User: My starting design is an antibody Fv, a heavy and a light variable domain, aimed at cold shock-like protein CspA.

Target, CspA: MNGTVKWFNKKKGYGFIEPEDGGKDVFVHITAVEKSGLGILNEGQKITFSTETKDGKTSACDLKPI

Starting binder, heavy then light chain: VH: QVQLQESGPGLVKPSETLSLTCTVSGGSIEDSRLIWGWIRQPPGKGLEWIGSILYLGITFYNPSLKSRVTISVDTSKNQFSLKMNSMTAADTAVYYCARTDVEWLRRKENENSDVFAYWGQGTLVTVSS VL: QSALTQPPSVSGAPGQRVAISCTGSSAIISNLDGVHWYQQLPRTAPKLLIYGNNKRPSGVPDRFSGSQSGTSASLVITGLQPEDEADYFCQSEDDDDNTIVFGTGTKVTVL

Computed backbone of the complex, before any changes:
Amino acid sequence: MNGTVKWFNKKKGYGFIEPEDGGKDVFVHITAVEKSGLGILNEGQKITFSTETKDGKTSACDLKPI
Amino acid sequence: QVQLQESGPGLVKPSETLSLTCTVSGGSIEDSRLIWGWIRQPPGKGLEWIGSILYLGITFYNPSLKSRVTISVDTSKNQFSLKMNSMTAADTAVYYCARTDVEWLRRKENENSDVFAYWGQGTLVTVSS
Amino acid sequence: QSALTQPPSVSGAPGQRVAISCTGSSAIISNLDGVHWYQQLPRTAPKLLIYGNNKRPSGVPDRFSGSQSGTSASLVITGLQPEDEADYFCQSEDDDDNTIVFGTGTKVTVL
């Protein structure tokens, strides 16, 4: 999926991605950012990502810059 | 223009569960930039943060209360709620719902902490036999 | 256990200056977090007075000012007025676990 980082708070270690398809914002945790080989996310950054669902909560994973 | 209104019982028996709802008007709860909080104040005492929620269901809790607190959101009703189990006399307090300012999304130093810009009127909850 | 300590009370005559301290650990008051201040008039909800150490929301008079240095923050009221008689709370959060922490509160009395 393609999207744009809506915001990411480095201190709190999470943020949200706005999907390009107009779906609901997707939560992203800093651990997923680190597992993807990225240090941080920046507001407005274009990114590809997958989603995973655990306990009914969807989050971003497999992040790649565009 | 946004308004928050607490609702729920004013009297709870010891060991029972408190259930409160905050109804949001003049704005939508469906904004990932906003954090919705519950704060309480025992009579004549200070403020204690209970916990916060993002509308997609991500929660943050005060560690001292986490074992007995659940905060949830109902986007279809534009509401968020507090459940607190095992109430005791020490839990008698005014309970407030609150919302952060959209500017909390700034990533500048000294602006990372949540700021509660909007508060409900508060509701007194008394725990007695 | 996180704490933000404030003096229990301060007082001043109308027109005078009062200052309220807010002191915590380096995990709670740091250059990563802003200290916020709330005014609570009797039997009312808290009202945001200062955010991000030193910023005033619209409608807050410029006689209210805030600062932070080291592990301490301060709220200053100049030109003290009778309507300033209230409780004042600082707020920040713990850097280690993001727990939101309110100060112990200060009652301002106008003599």
């Amino acid at each position: 999926m393609n999207g744009t980082v809506k915001w990411f708070n480095k201190k709190k270690g999470y943020g949200f991605i706005e999907p390009e398809d107009g779906g609901k914002d997707v939560f992203v945790h800093i651990t997923a950012v680190e597992k993807s080989g990225l240090g941080i996310l920046n507001e407005g950054q274009k990114i590809t990502f997958s989603t995973e669902t655990k306990d009914g909560k969807t989050s971003a994973c497999d992040l790649k810059p565009i | 223009q946004v308004q928050l209104q607490e609702s729920g019982p004013g009297l709870v028996k010891p060991s029972e569960t408190l259930s409160l709802t905050c109804t949001v008007s003049g704005g939508s709860i469906e904004d990932s930039r906003l954090i919705w909080g519950w704060i309480r104040q025992p009579p004549g005492k200070g403020l204690e943060w209970i916990g916060s929620i993002l509308y997609l269901g991500i929660t943050f809790y005060n560690p001292s209360l986490k074992s007995r607190v659940t905060i949830s959101v109902d986007t279809s009703k534009n509401q968020f709620s507090l459940k607190m189990n095992s109430m005791t006399a020490a839990d008698t307090a005014v309970y407030y719902c609150a919302r952060t300012d959209v500017e909390w999304l700034r990533r500048k130093e000294n602006e990372n902490s949540d700021v509660f810009a909007y508060w409900g009127q508060g509701t007194l909850v008394t725990v007695s036999s | 256990q996180s704490a933000l300590t404030q003096p229990p009370s301060v007082s001043g005559a109308p027109g005078q200056r009062v200052a309220i301290s807010c002191t915590g650990s380096s995990a709670i008051i740091s250059n990563l977090d802003g200290v916020h201040w709330y005014q609570q008039l009797p039997r009312t909800a808290p009202k945001l007075l200062i955010y991000g150490n030193n910023k005033r929301p619209s409608g807050v008079p410029d006689r209210f000012s805030g600062s932070q240095s080291g592990t301490s923050a301060s709220l200053v009221i100049t030109g003290l007025q009778p309507e300033d008689e209230a409780d004042y709370f600082c707020q920040s959060e713990d850097d280690d676990d993001n727990t939101i922490v309110f100060g112990t509160g200060t009652k301002v009395t106008v003599l």

How does it sit?

Advisor: Everything here is computed, structures and outcomes alike; nothing has been measured. Residues marked H: or L: belong to the binder, numbered sequentially along each chain, and unmarked ones belong to the target. The CDR-H2 loop lies over the target's aromatic strands: H:Leu54 and H:Leu56 touch Phe16, H:Ile58 touches Phe27 and H:Phe60 touches Tyr14. In CDR-H1, H:Ser32 hydrogen-bonds Asp25. In CDR-H3, H:Trp104 and H:Leu105 meet Trp7, while H:Asp114 pairs with Lys12. The light chain offers acids, L:Asp33, L:Glu93 and L:Asp95, to Lys11. So the site is part greasy, part positively charged. The best design at any point is the incumbent, and each candidate is compared with it.

User: The first candidate combines three heavy-chain swaps: Leu56 to Ile and Phe60 to Asp in CDR-H2, and Asn112 to Asp in CDR-H3. How does it do?

Advisor: It is favored by the calculation and becomes the incumbent, with all three swaps carried forward. H:Ile56 keeps Phe16 and adds Phe27. H:Phe60 only touched Tyr14; H:Asp60 hydrogen-bonds it and forms a salt bridge with Lys12. H:Asn112 touched Lys11, but H:Asp112 has no steady contact. An acid facing a lysine probably helps, though the whole pose shifts, some light-chain contacts with Lys11 and Lys12 disappear, and the three swaps can't be separated.

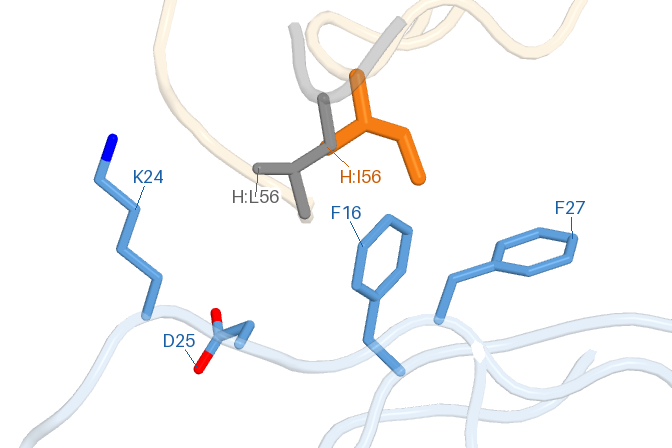
H:Leu56 to Ile, with the old side chain in gray, the new one in orange and target residues Phe16, Lys24, Asp25 and Phe27 in blue. Throughout, dashed lines are the polar contacts of just the one model drawn; the description keeps to bonds found in a majority of the models.

User: Next, H:Gly57 to Ser and H:Asp60 to Leu in CDR-H2, with H:Asn110 to Met in CDR-H3?

Advisor: A predicted loss, so the incumbent stays. H:Leu60 keeps only a faint touch on Tyr14 and, being uncharged, cannot pair with Lys12 as H:Asp60 did. That may be part of the cost. H:Ile56 also loses Phe16 and Phe27, although H:Tyr55 gains contacts with Phe16 and Asp25. Position 57 hardly meets Lys57 either way, and position 110 has no steady contact before or after.

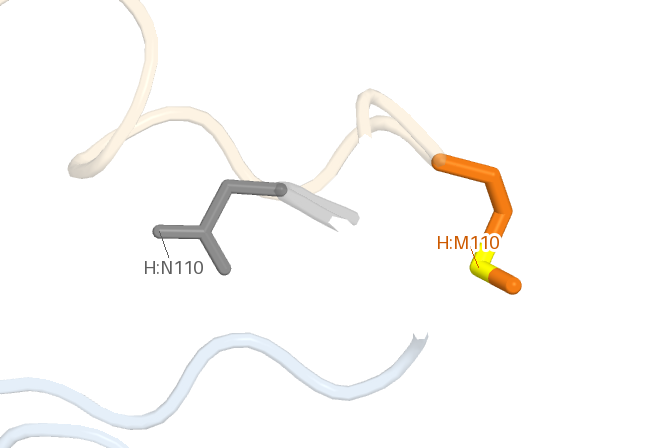
H:Asn110 to Met, with the old binder laid onto the new pose; no target residue is close enough to be drawn.

User: What about H:Gly57 to Asn, H:Asp60 to Gly and, in CDR-L3, L:Glu93 to Leu?

Advisor: The modelled interaction gets much weaker, and the incumbent holds. The model finds no reliable placement for this candidate, so there are no new contacts to read. In the incumbent, H:Asp60 pairs with Lys12 and L:Glu93 with Lys11. Glycine and leucine carry no charge, so both salt bridges become impossible, a plausible reason for the drop. H:Asn57 replaces a residue that was only grazing Lys57.

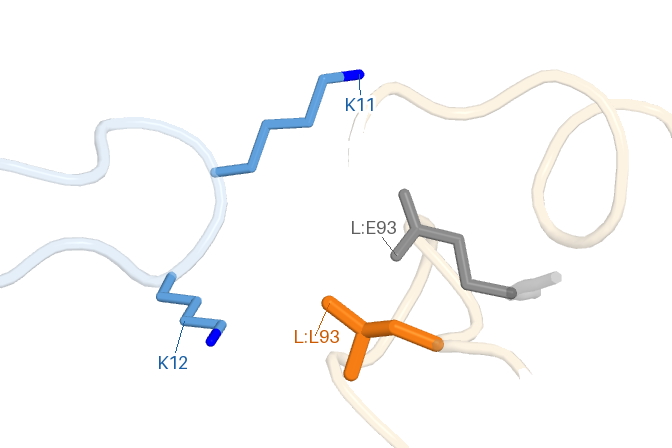
L:Glu93 to Leu, near target residues Lys11 and Lys12.

User: And H:Glu30 to Gln with H:Ser32 to Gly, both in CDR-H1, plus H:Leu54 to Ile in CDR-H2?

Advisor: Strongly disfavored by the calculation; nothing is carried forward. Again no dependable pose emerges. The incumbent's H:Glu30 pairs with Lys24, H:Ser32 hydrogen-bonds Lys6 and Asp25, and H:Leu54 covers Tyr14, Phe16 and Phe27. Glutamine lacks the charge and glycine lacks the hydroxyl, which may both hurt. Isoleucine is still greasy, so its share is unclear.

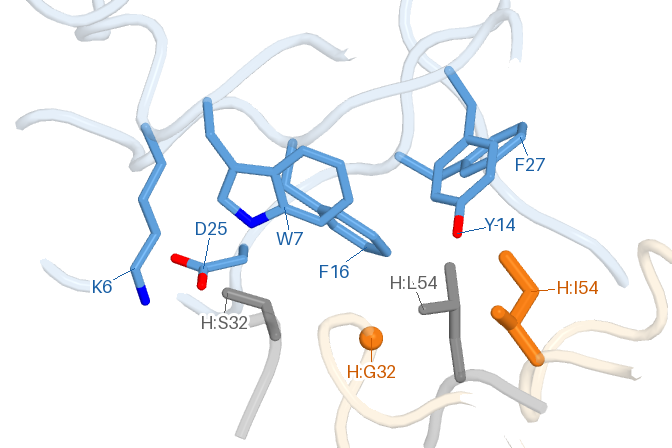
H:Ser32 to Gly and H:Leu54 to Ile, with target residues Lys6, Trp7, Tyr14, Phe16, Asp25 and Phe27.

User: Then take position 54 alone: H:Leu54 to Met?

Advisor: The predicted effect is negative, so leucine stays. H:Met54 keeps Tyr14 and Phe16 but trades Phe27 for Trp7. Salt bridges appear elsewhere, from H:Arg33 to Glu43 and from L:Asp33 and L:Asp95 to Lys11, while H:Asp60 loses its hydrogen bond to Tyr14. Losing Phe27 may matter more than the added charge pairs, but the contacts alone don't prove it.

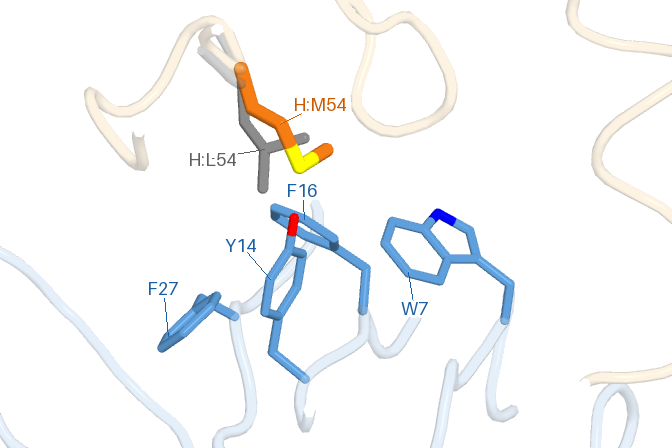
H:Leu54 to Met, with target residues Trp7, Tyr14, Phe16 and Phe27.

User: How about H:Asp114 to Glu in CDR-H3, with L:Asn98 to Leu and L:Ile100 to Val in CDR-L3?

Advisor: Essentially no predicted change, so the incumbent is kept as it was. H:Glu114 preserves the salt bridge with Lys12, as expected when one acid replaces another. L:Asn98 bonds to the backbone of Lys11 through its side chain; L:Leu98 gives that up but touches both Lys11 and Lys12. Position 100 has no steady contact in either version.

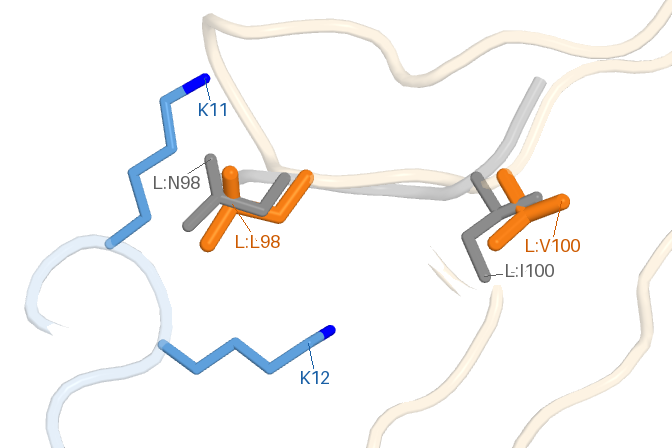
L:Asn98 to Leu and L:Ile100 to Val, near target residues Lys11 and Lys12.

User: Back to CDR-H1, with one swap: H:Ser32 to Asp?

Advisor: This is disfavored by the calculation, and serine remains. H:Asp32 gains a salt bridge with Lys6 and keeps its backbone hydrogen bond to Trp7. But it exchanges a hydrogen bond to Asp25 for a negative charge beside that same acid, and this repulsion likely offsets the gain. H:Asp60 also loses its bond to Tyr14.

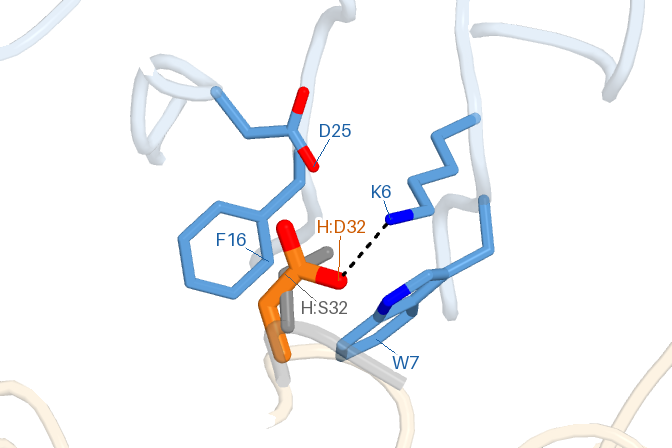
H:Ser32 to Asp, with target residues Lys6, Trp7, Phe16 and Asp25.

User: And H:Ser32 to Trp?

Advisor: A large predicted loss; the incumbent is unchanged. The model has no trustworthy placement for H:Trp32. Serine is small and sits among Lys6, Trp7, Phe16 and Asp25, so a bulky indole probably doesn't fit there without disturbing the rest.

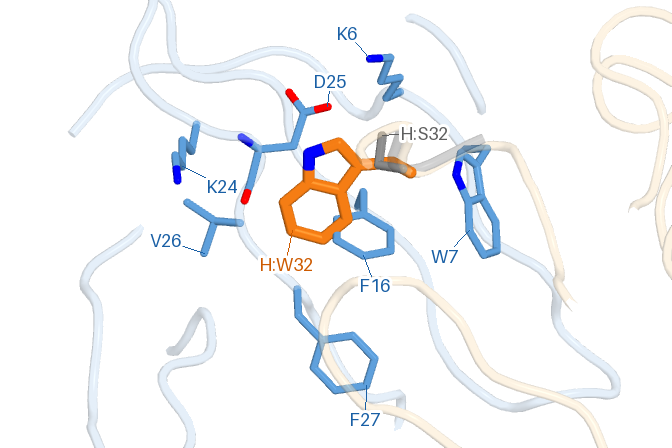
H:Ser32 to Trp, laid onto the earlier design's pose, with target residues including Lys6, Trp7, Phe16 and Asp25.

User: Would H:Ser32 to Asn, polar and uncharged, be different?

Advisor: The modelled interaction again becomes far weaker, and serine stays. Asparagine can hydrogen-bond, so polarity alone evidently isn't enough. With no reliable pose, the contacts don't explain why it fares worse than aspartate, which is about the same size.

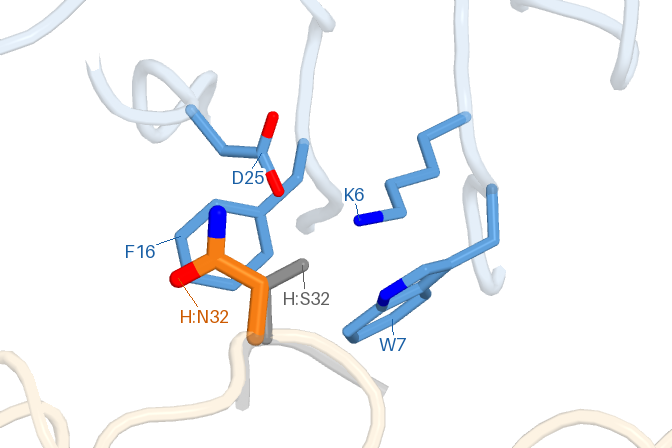
H:Ser32 to Asn, laid onto the earlier design's pose, with target residues Lys6, Trp7, Phe16 and Asp25.

User: Now three swaps in CDR-H2: H:Leu54 to Phe, H:Ile58 to Gly and H:Asp60 to Met?

Advisor: A predicted loss, with none of them kept. The binder settles in a different pose. H:Phe54 touches Tyr14 and His29 but no longer Phe16 or Phe27, H:Gly58 loses Phe27, and H:Met60 rests against Lys12 without a salt bridge. Less greasy cover and one fewer charge pair may both contribute, but the swaps can't be told apart.

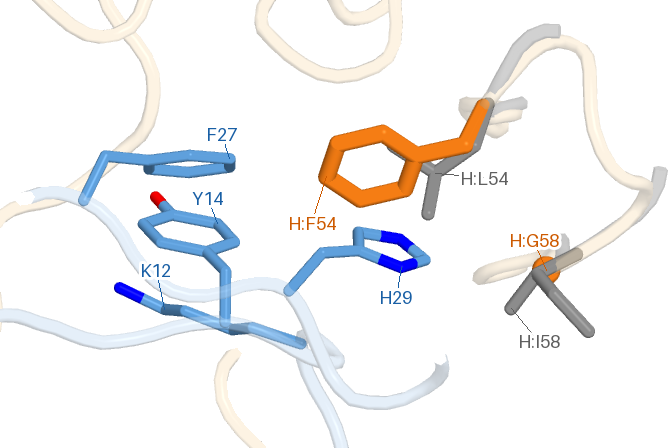
H:Leu54 to Phe and H:Ile58 to Gly, with the old binder laid onto the new pose and target residues Lys12, Tyr14, Phe27 and His29.

User: What of H:Ile58 to Val, H:Asp114 to Glu and, in CDR-L1, L:Asp33 to Asn?

Advisor: The predicted effect is positive: this is the new incumbent, and all three swaps carry forward. H:Val58 keeps Phe27 and adds Tyr14. H:Glu114 retains its salt bridge with Lys12. L:Asp33 had no steady contact in the incumbent, whereas L:Asn33 hydrogen-bonds Lys11. Elsewhere, H:Val102 now meets Trp7 and L:Asp95 pairs with Lys11. These added contacts fit the gain, though no single swap can claim it.

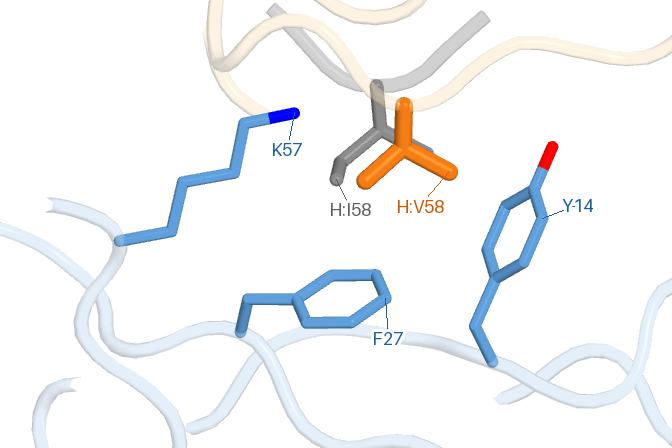
H:Ile58 to Val, with target residues Tyr14, Phe27 and Lys57.

User: Then H:Ile56 to Met, H:Val102 to Thr in CDR-H3 and L:Asn98 to Trp?

Advisor: Heavily disfavored by the calculation, so the incumbent stands. H:Met56 still covers Phe16 and Phe27. H:Thr102 loses Trp7, although H:Leu105 picks it up. L:Trp98 touches Lys11 but lacks the hydrogen bond to its backbone, and H:Glu111 leaves Lys11. These changes look modest beside so large a drop, which they don't fully explain.

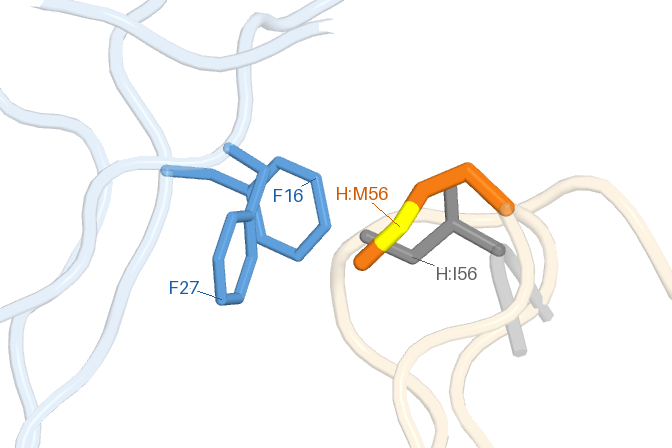
H:Ile56 to Met, with target residues Phe16 and Phe27.

User: Position 54 again, by itself: H:Leu54 to Trp?

Advisor: A large predicted loss, and leucine stays. No dependable pose is found. H:Leu54 already touches Tyr14, Phe16 and Phe27, and the much larger tryptophan is probably too big for that space, aromatic neighbors or not.

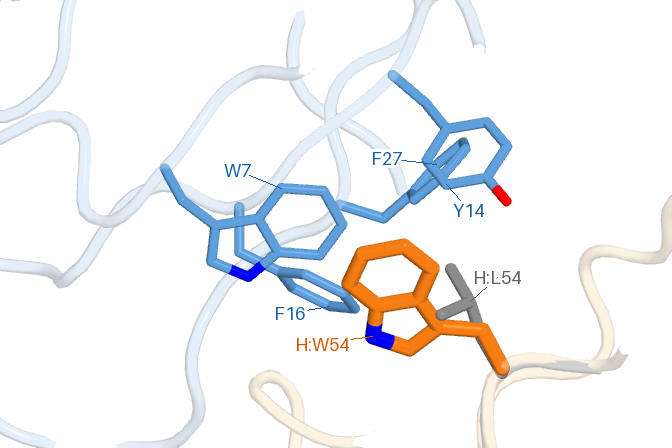
H:Leu54 to Trp, laid onto the earlier design's pose, with target residues Trp7, Tyr14, Phe16 and Phe27.

User: And one light-chain swap in CDR-L1, L:Leu32 to Asp?

Advisor: Favored by the calculation, and carried forward into a new incumbent. L:Leu32 had no steady contact; L:Asp32 hydrogen-bonds Lys11 through its own backbone. The acidic side chain isn't seen pairing directly, but a negative charge near a lysine-rich patch may still help. Since this swap is alone, the predicted gain belongs to it.

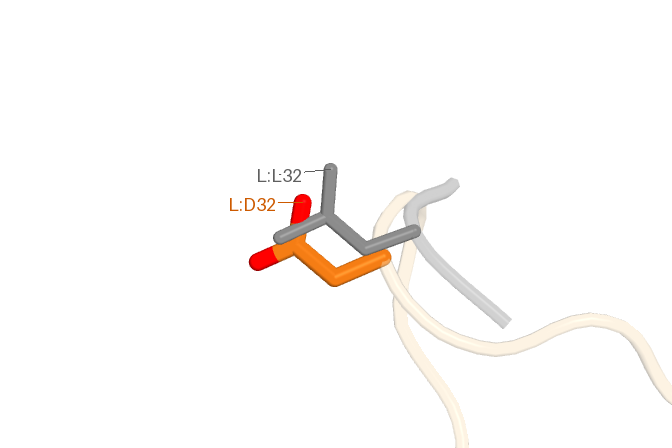
L:Leu32 to Asp; no target residue is close enough to be drawn.

User: How about H:Tyr55 to Pro in CDR-H2, with H:Arg106 to Thr and H:Ser113 to Ile in CDR-H3?

Advisor: The modelled interaction becomes much weaker, and the incumbent is retained. H:Arg106 holds Glu43 in a salt bridge; H:Thr106, uncharged, only grazes it, a likely part of the loss. H:Pro55 drops the slight touches on Phe16 and Asp25, and H:Ile113 moves from Lys12 to Lys11. H:Leu54 also loses Phe16, and L:Glu93 loses Lys11.

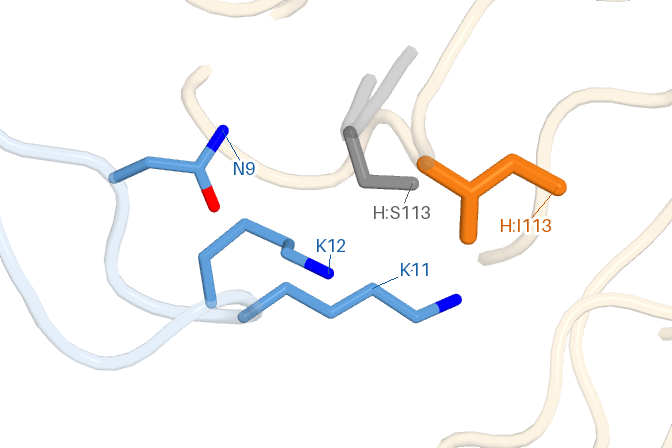
H:Ser113 to Ile, with target residues Asn9, Lys11 and Lys12.

User: Where does that leave the design?

Advisor: The best is the incumbent that gained L:Asp32, a large predicted improvement over the start. It carries H:Ile56, H:Val58, H:Asp60, H:Asp112, H:Glu114, L:Asp32 and L:Asn33.

Final binder, heavy then light chain: VH: QVQLQESGPGLVKPSETLSLTCTVSGGSIEDSRLIWGWIRQPPGKGLEWIGSILYIGVTDYNPSLKSRVTISVDTSKNQFSLKMNSMTAADTAVYYCARTDVEWLRRKENEDSEVFAYWGQGTLVTVSS VL: QSALTQPPSVSGAPGQRVAISCTGSSAIISNDNGVHWYQQLPRTAPKLLIYGNNKRPSGVPDRFSGSQSGTSASLVITGLQPEDEADYFCQSEDDDDNTIVFGTGTKVTVL

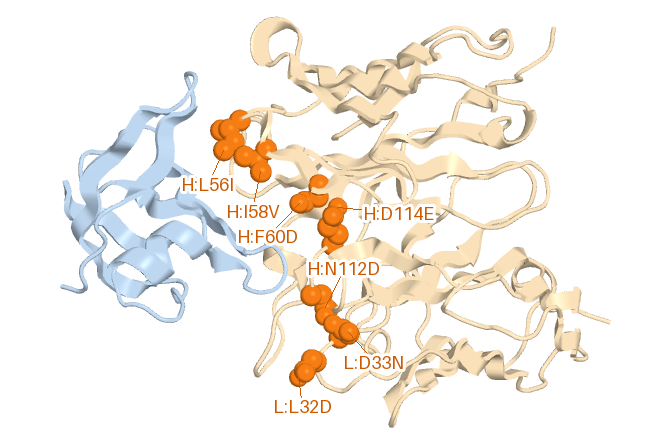
The whole final complex, with the target in pale blue, the binder in pale orange and side chains that differ from the start as orange spheres.

User: So what does this target want from a binder?

Advisor: The predictions favor a greasy center with charged edges. At the center, H:54 wants leucine: methionine and tryptophan each lose when tried alone. Isoleucine at H:56 and valine at H:58 suit Phe16, Phe27 and Tyr14, though both arrived alongside other swaps. H:32 wants serine; aspartate, asparagine and tryptophan all lose there on their own, so avoid bulk or extra negative charge beside Asp25.

Around the edge, acids suit the lysines. Aspartate at H:60 reaches Lys12 and Tyr14, and every candidate replacing it with an uncharged residue loses, always in company. At H:114 either acid holds Lys12. On the light chain, aspartate at L:32 is a clear predicted gain, while L:Asn33 and L:Glu93 also meet Lys11. Keeping H:Glu30 opposite Lys24 and H:Arg106 opposite Glu43 looks prudent, though each was only tested within a group. Above all, avoid trading a matched charge for a neutral side chain, or assuming that a larger aromatic will grip an aromatic surface better.